# Mutating a minibinder against an Aurantimicrobium protein

The target was a 4'-phosphopantetheinyl transferase domain-containing protein from Aurantimicrobium, or possibly one domain of it. Every structure and binding effect described here was computed, not measured.

Target sequence: MSESFVLLWGAISLSEQESDELYPLLTPSERARAASLGHVLSQRYLSGRYLARKLGGDILGQAWTSVIPVAQCSECGMDHGAITLKGTDVHISLSSSGSAVVAAGIRGQHIGVDIEQGNLGDSREVAGKAGTQTVTLGSWCEYEAVVKAMGVGNTVSIDELDPTVISSQYTVHKATQHERFVLAVAVSR

Starting 63-residue binder: MITAKLKAIYFTDDSDKALTEFLKLVSKEYPDYPPNLLTFNKTESESGEVKITLEAEAFKEEN

Predicted starting complex, target first:
């Protein structure tokens, strides 16, 4: 029995060379999304789409320029949901925090990734169905990764997730670098 | 440009600890490199022994 996935890190903005390489390859949906955002958010979005192509090329063993990411949020239909690579069984999840974008990719399974600046035990106040609650950064990071893998977006609050159901359906891998970040990767069983 | 590659094998089923230790190792060996590409592979033998193989690839610009 085996489990595998691949991670790829990149910057939150593209270099001039990276932009020149990517722009001719953008789909109409990606162009519209980038145009709808301010410069900083647009660069973060495009960096994610660049990274998805690079990771996809690596997983598929093909030129990254031939990879076509398709993202559709199951709740709103906007171009920010779970990513699939057109014509393949590759799923990709993106997350950004601080100076970095991370992509996680897998074949034939669902995947979610979340990266947060800080330490596992740091407190975060979040809205739940039963009102505001305090969680650890580690728990929040895991929640974000899981809901991304589930494809449910903001329809399920952190206090509505049953841990035993999650552990039966997902494997969660967490990592931390002290004083820098917490990372969670959720993979469907 | 110089490309560095690092690989580690952990005999454990604790993927959180393995990932955390590996990211620490990458940072220690290549402090000016963010990890770029990381491959995670977890396997279990017929005897129940669990192995986690982690590989990372990073760049450094030449001076």
């Amino acid at each position: 029995m085996s489990e595998s996935f691949v991670l790829l890190w990149g910057a939150i903005s593209l270099s001039e060379q990276e932009s020149d390489e990517l722009y001719p390859l953008l789909t109409p949906s990606e162009r519209a999304r980038a145009a709808s955002l301010g410069h900083v958010l647009s660069q973060r979005y495009l960096s994610g789409r660049y990274l998805a192509r690079k990771l996809g090329g690596d997983i598929l063993g093909q030129a990254w320029t031939s990879v076509i990411p398709v993202a559709q949020c199951s709740e709103c239909g906007m171009d920010h949901g779970a990513i699939t690579l057109k014509g393949t069984d590759v799923h990709i999840s993106l997350s950004s925090s601080g100076s970095a974008v991370v992509a996680a990719g897998i074949r034939g399974q669902h995947i979610g990734v979340d990266i947060e600046q800080g330490n596992l035990g740091d407190s975060r106040e979040v809205a739940g169905k039963a009102g505001t609650q305090t969680v650890t950064l580690g728990s929040w990071c895991e929640y974000e990764a899981v809901v991304k893998a589930m494809g449910v977006g903001n329809t399920v609050s952190i206090d509505e997730l049953d841990p035993t159901v999650i552990s039966s359906q997902y494997t969660v891998h967490k990592a931390t670098q002290h004083e820098r970040f917490v990372l969670a990767v959720a993979v469907s069983r | 440009m110089i490309t560095a590659k690092l690989k580690a094998i952990y005999f454990t089923d604790d993927s959180d600890k393995a990932l955390t230790e590996f990211l620490k190792l990458v940072s220690k060996e290549y402090p000016d490199y963010p990890p770029n590409l990381l491959t995670f592979n977890k396997t279990e033998s017929e005897s129940g022994e669990v192995k986690i193989t982690l590989e990372a690839e990073a760049f450094k610009e030449e001076n």

The binder's second strand ran antiparallel to the target's N-terminal strand, with binder Asn36, Leu38, Phe40, Lys42 and Glu44 forming backbone hydrogen bonds to target Trp9, Leu7, Phe5, Glu3 and Met1, respectively. Its first helix lay against the target between His173 and Phe181.

1. The strand mutations p.Pro35Tyr and p.Leu38Tyr replaced two residues resting on target Trp9, the leucine also touching Leu7. This mutant was computed to be highly unfavorable, leaving the starting design as the current lead. It could not be placed reliably on the target, so no contacts explained the result.

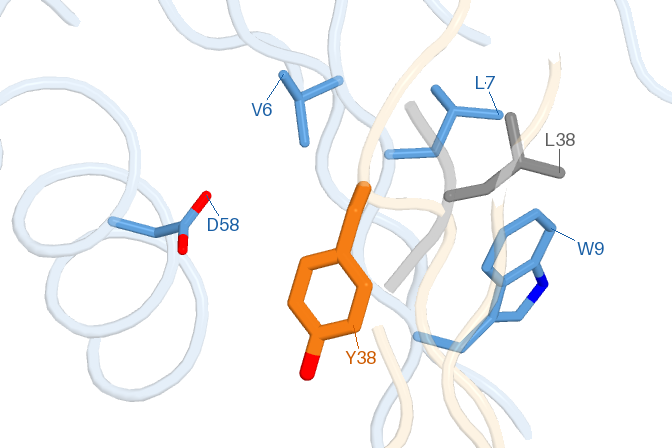
Binder p.Leu38Tyr, laid onto the earlier pose, with the old side chain gray, the new one orange, and target Val6, Leu7, Trp9 and Asp58 blue. These views use one predicted model apiece and draw its polar contacts as dashes; a bond that most other predictions lack is treated as absent in the text.

2. Next, p.Pro35Tyr and p.Leu38Tyr were combined with p.Asn36His and p.Thr39Arg. Binder Asn36 had paired with target Trp9, while Thr39 only grazed target Phe5 and Val6. The mutant was superior by the score and became the current lead. In a shifted pose, Tyr35 nestled against target Gly10, Tyr50 and Leu51 and hydrogen-bonded to Glu18. Arg39 lay on target Val6 and formed a salt bridge with Asp58. Binder Phe59 and Glu61 reached target Leu8 and Ser15, although the helix lost hydrogen bonds to target His173 and Thr176. Since the tyrosines alone had fared badly, His36, Arg39 or both made the difference, perhaps by anchoring the strand.

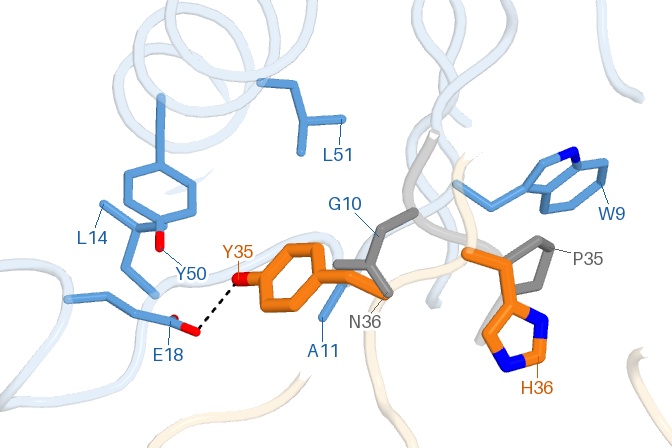
Binder p.Pro35Tyr and p.Asn36His near target Trp9, Gly10, Glu18, Tyr50 and Leu51, with the old binder laid onto the new pose.

3. In the helix, p.Asp16Asn changed a residue lying against target Lys174, and p.Ser27Ala changed one that by then hydrogen-bonded to target Glu179. The pair was predicted to be helpful and was carried forward. Asn16 bonded to the backbone of target Lys174 and Ala175, while Ala27 made little contact. An amide can donate hydrogen bonds as well as accept them, which may have suited this exposed backbone, but neither mutation was tested alone.

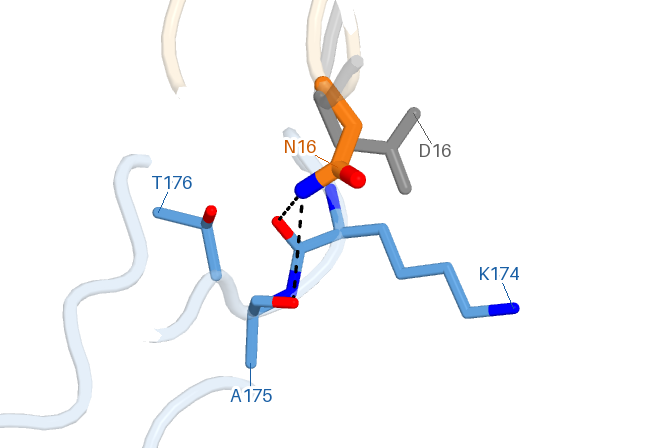
Binder p.Asp16Asn beside target Lys174, Ala175 and Thr176.

4. This mutant carried p.Ser15Thr, p.Ala27Glu, p.Asn41Leu and p.Glu61Arg. The first three positions had only brushed the target, whereas loop residue Glu61 bonded to target Ser15 and touched Gln17 and Glu18. It was a much poorer predicted binder. Arg61 gained a salt bridge to target Glu18 and Thr15 met target His173, but Glu27 sat near target Glu179. Repulsion there may have outweighed the gains.

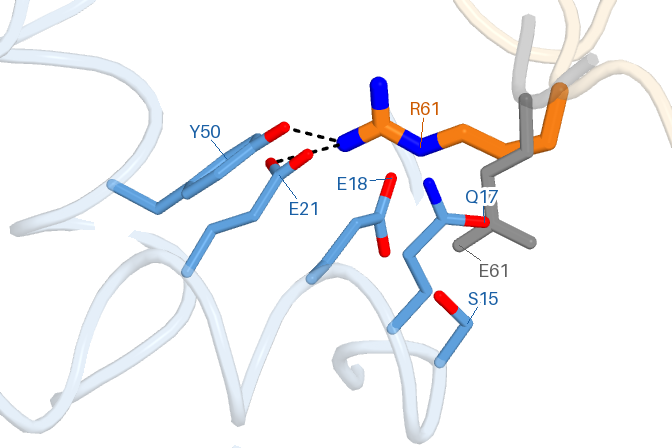
Binder p.Glu61Arg near target Ser15, Gln17 and Glu18.

5. The mutations p.Leu23Lys, p.Tyr35Arg, p.Tyr38Leu and p.Arg39Thr altered residues touching target His178, the Tyr50 patch, Leu7 and Asp58, respectively. Together they were expected to hurt greatly. No dependable pose emerged; losing both the ring at 35 and the salt bridge at 39 was one plausible cause.

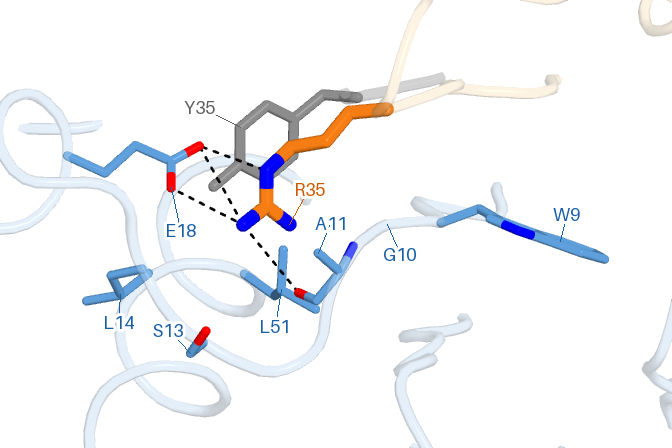
Binder p.Tyr35Arg with target Gly10, Glu18 and Leu51.

6. With p.Tyr35Leu and p.Tyr38Leu, leucines replaced the rings that met target Glu18 and Leu7. The change was predicted to be harmless, though no improvement, and the current lead stayed. Leu35 contacted target Leu8 instead, Leu38 kept the strand pairing, and binder Leu23 reached target Phe181. Neither tyrosine appeared essential, perhaps because other nonpolar contacts compensated.

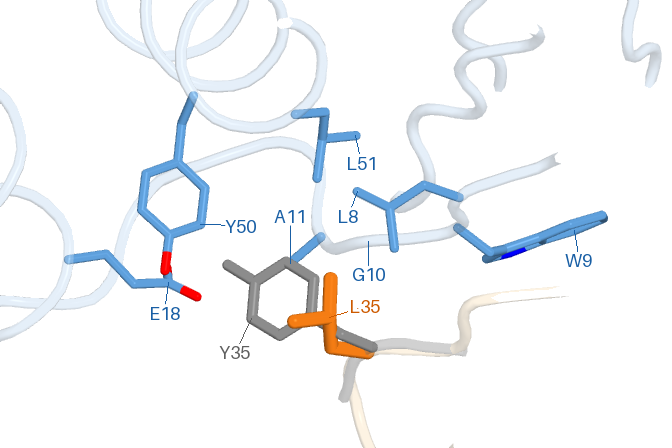
Binder p.Tyr35Leu among target Leu8, Glu18, Tyr50 and Leu51.

7. Here p.Ala27Thr changed a residue skimming target His178 and Glu179, and p.His36Asn reverted the backbone partner of target Trp9. The mutant was far inferior by the score. Both positions kept the same contacts, leaving the drop unexplained.

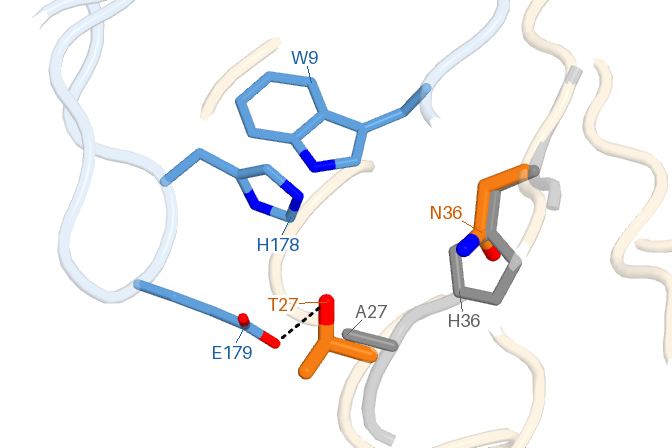
Binder p.His36Asn and p.Ala27Thr with target Trp9, His178 and Glu179.

8. The mutation p.Tyr35Trp enlarged the ring bonded to target Glu18, while p.Leu37Glu replaced a leucine lying on target Val6 and Asp58. The combination was computed to be unfavorable. Trp35 still touched target Gly10 and Leu51 but no longer Glu18 or Tyr50, and Glu37 brought negative charge beside target Asp58. Either could have contributed.

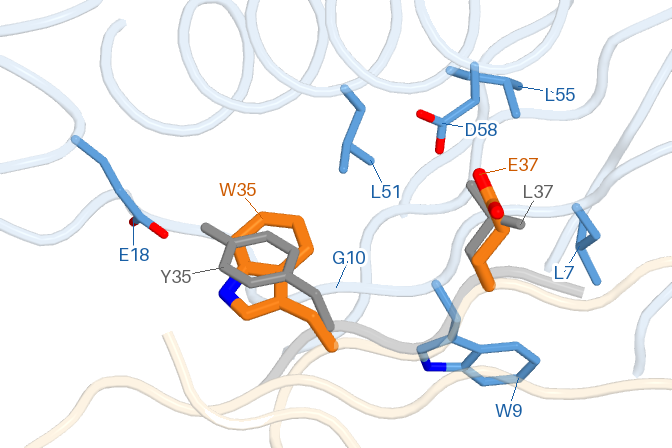
Binder p.Tyr35Trp and p.Leu37Glu near target Gly10, Glu18, Leu51 and Asp58.

9. The pair p.Leu23Ile and p.Glu44Arg changed a helix residue resting on target His178 and the strand residue paired with target Met1. A better predicted binder resulted, and it became the current lead. Ile23 lightly touched target Trp9, Ala175, Phe181 and Leu183, and Arg44 kept the backbone bond. Facing that nonpolar patch or shedding negative charge near an acidic target might have helped, but the contacts offered no clear explanation.

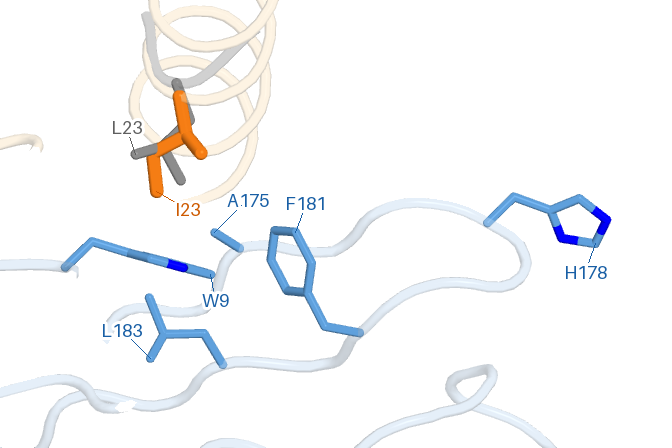
Binder p.Leu23Ile with target Trp9, Ala175, His178, Phe181 and Leu183.

10. In p.Tyr35Phe and p.Arg39Val, nonpolar residues replaced the partners of target Glu18 and Asp58. This was predicted to be very harmful, and the binder's placement became uncertain. Because Leu35 had been tolerated without a hydroxyl, losing Arg39 seemed the likelier cause.

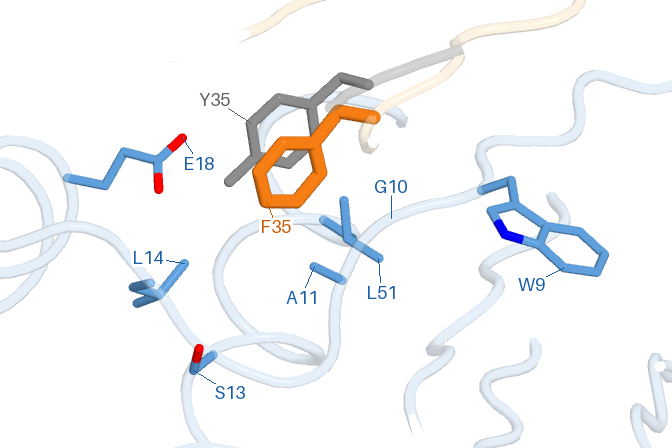
Binder p.Tyr35Phe with target Gly10, Glu18 and Leu51.

11. The helix mutations p.Ser15Gly and p.Leu19Asn came with p.Tyr38Glu and p.Lys42Arg in the strand. The old residues had contacted target His173, Ala175, Leu7 and Glu3, respectively. By the score, the mutant was greatly inferior. It had no trustworthy pose, possibly because polar groups at 19 and 38 suited their nonpolar partners poorly.

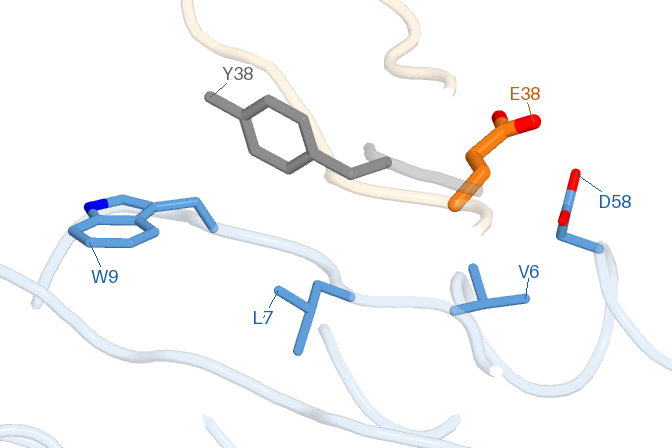
Binder p.Tyr38Glu, laid onto the earlier pose, with target Val6, Leu7, Trp9 and Asp58.

12. The mutations p.Arg44Lys and p.Glu61Asp preserved the charges of residues bonded to target Met1 and Ser15. Their computed effect was about neutral, and they were not kept. Lys44 added packing against target Met1, while the shorter Asp61 lost its hydrogen bond and lay near target Glu18 and Glu21. These effects may have been small or offsetting.

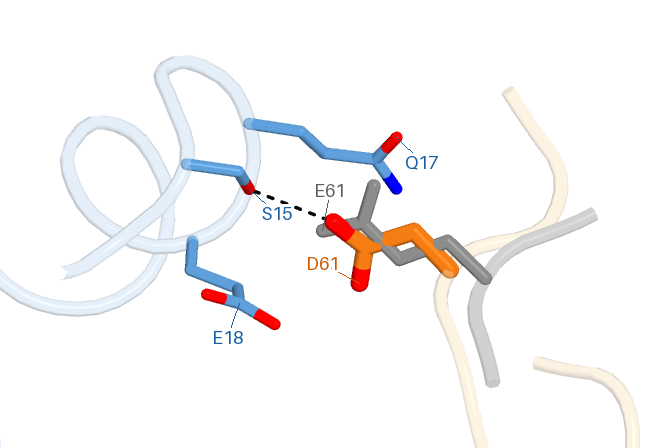
Binder p.Glu61Asp beside target Ser15, Gln17 and Glu18.

13. This mutant combined p.Asn16Ser, p.Tyr35Leu, p.Tyr38Phe and p.Asn41Tyr. The old residues had met target Lys174, the Tyr50 patch, Leu7 and, faintly, Glu3 and Ser4. Predicted binding was essentially unchanged, so the current lead stood. Ser16 and Phe38 preserved their predecessors' contacts, Leu35 again met target Leu8, and Tyr41 leaned on target Ser4. Similar chemistry at 16 and 38 probably made those swaps tolerable.

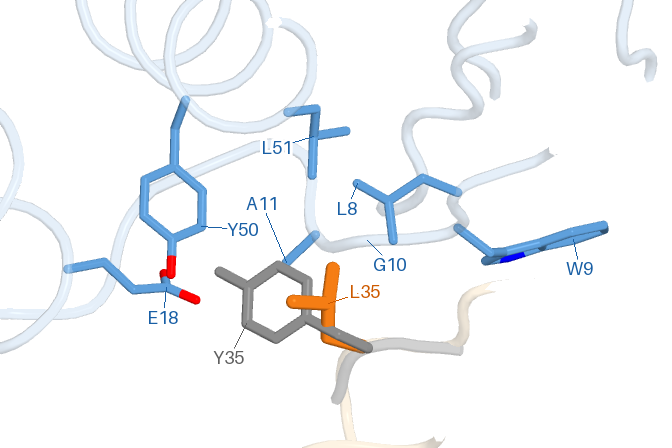
Binder p.Tyr35Leu near target Leu8, Gly10, Tyr50 and Leu51.

14. Next came p.Leu19Lys, at the helix contact with target Ala175, and p.Glu61Asp, at the loop contact with target Ser15. They were expected to hurt severely. The pose moved, neither new residue held a stable contact, and the helix lost its bonds to target His173 and Thr176. Since mutant 12 had tolerated Asp61, a charge at the nonpolar position 19 was the stronger suspect.

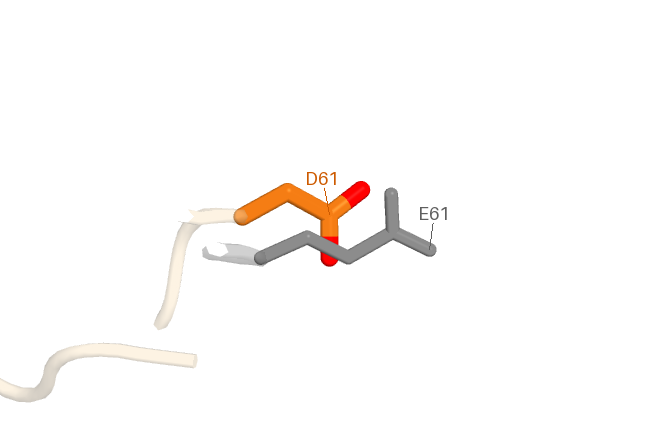
Binder p.Glu61Asp, with the old binder laid onto the new pose and no target residue near enough to draw.

15. The mutations p.Glu29Leu and p.Pro31Ala changed helix and loop residues with no lasting target contact. They were predicted to be harmless but brought no gain and were not adopted. Binder Thr20 stopped packing against target Ala175, yet both new residues stayed off the interface, which probably explained the indifference.

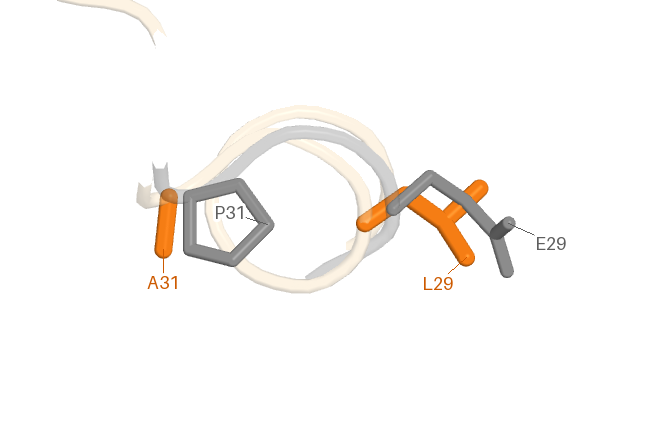
Binder p.Glu29Leu and p.Pro31Ala, with no target residue near enough to draw.

The best design overall was mutant 9, a far better predicted binder than the start, with a confidently modelled interface. It carried p.Asp16Asn, p.Leu23Ile, p.Ser27Ala, p.Pro35Tyr, p.Asn36His, p.Leu38Tyr, p.Thr39Arg and p.Glu44Arg.

Final sequence: MITAKLKAIYFTDDSNKALTEFIKLVAKEYPDYPYHLYRFNKTRSESGEVKITLEAEAFKEEN

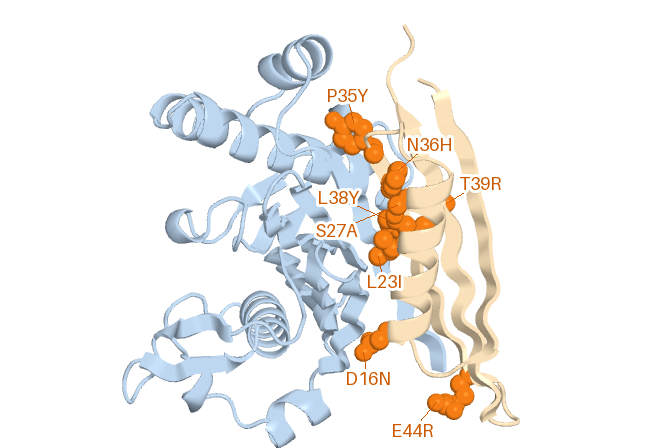
The final complex, with the target pale blue, the binder pale orange and side chains differing from the start as orange spheres.

The predictions favored a binder strand paired with the target's Met1 to Trp9 through positions 36, 38, 40, 42 and 44. Along it, they favored tyrosine or leucine at 35, an aromatic residue or leucine at 38, and apparently histidine at 36 and arginine at 39, the latter reaching target Asp58. Binder Leu37 and the unvaried Phe40 supplied nonpolar packing. In the helix, the preferred pattern was asparagine or serine at 16 for the target's backbone, leucine at 19 against target Ala175, isoleucine at 23 and a small alanine at 27. Because mutations always came in groups, these preferences remained inferences. The changes to avoid, by the same predictions, were removing Arg39, making position 19 polar or charged, and placing acids at 27, 37 or 38, beside target Glu179, Asp58 and Leu7.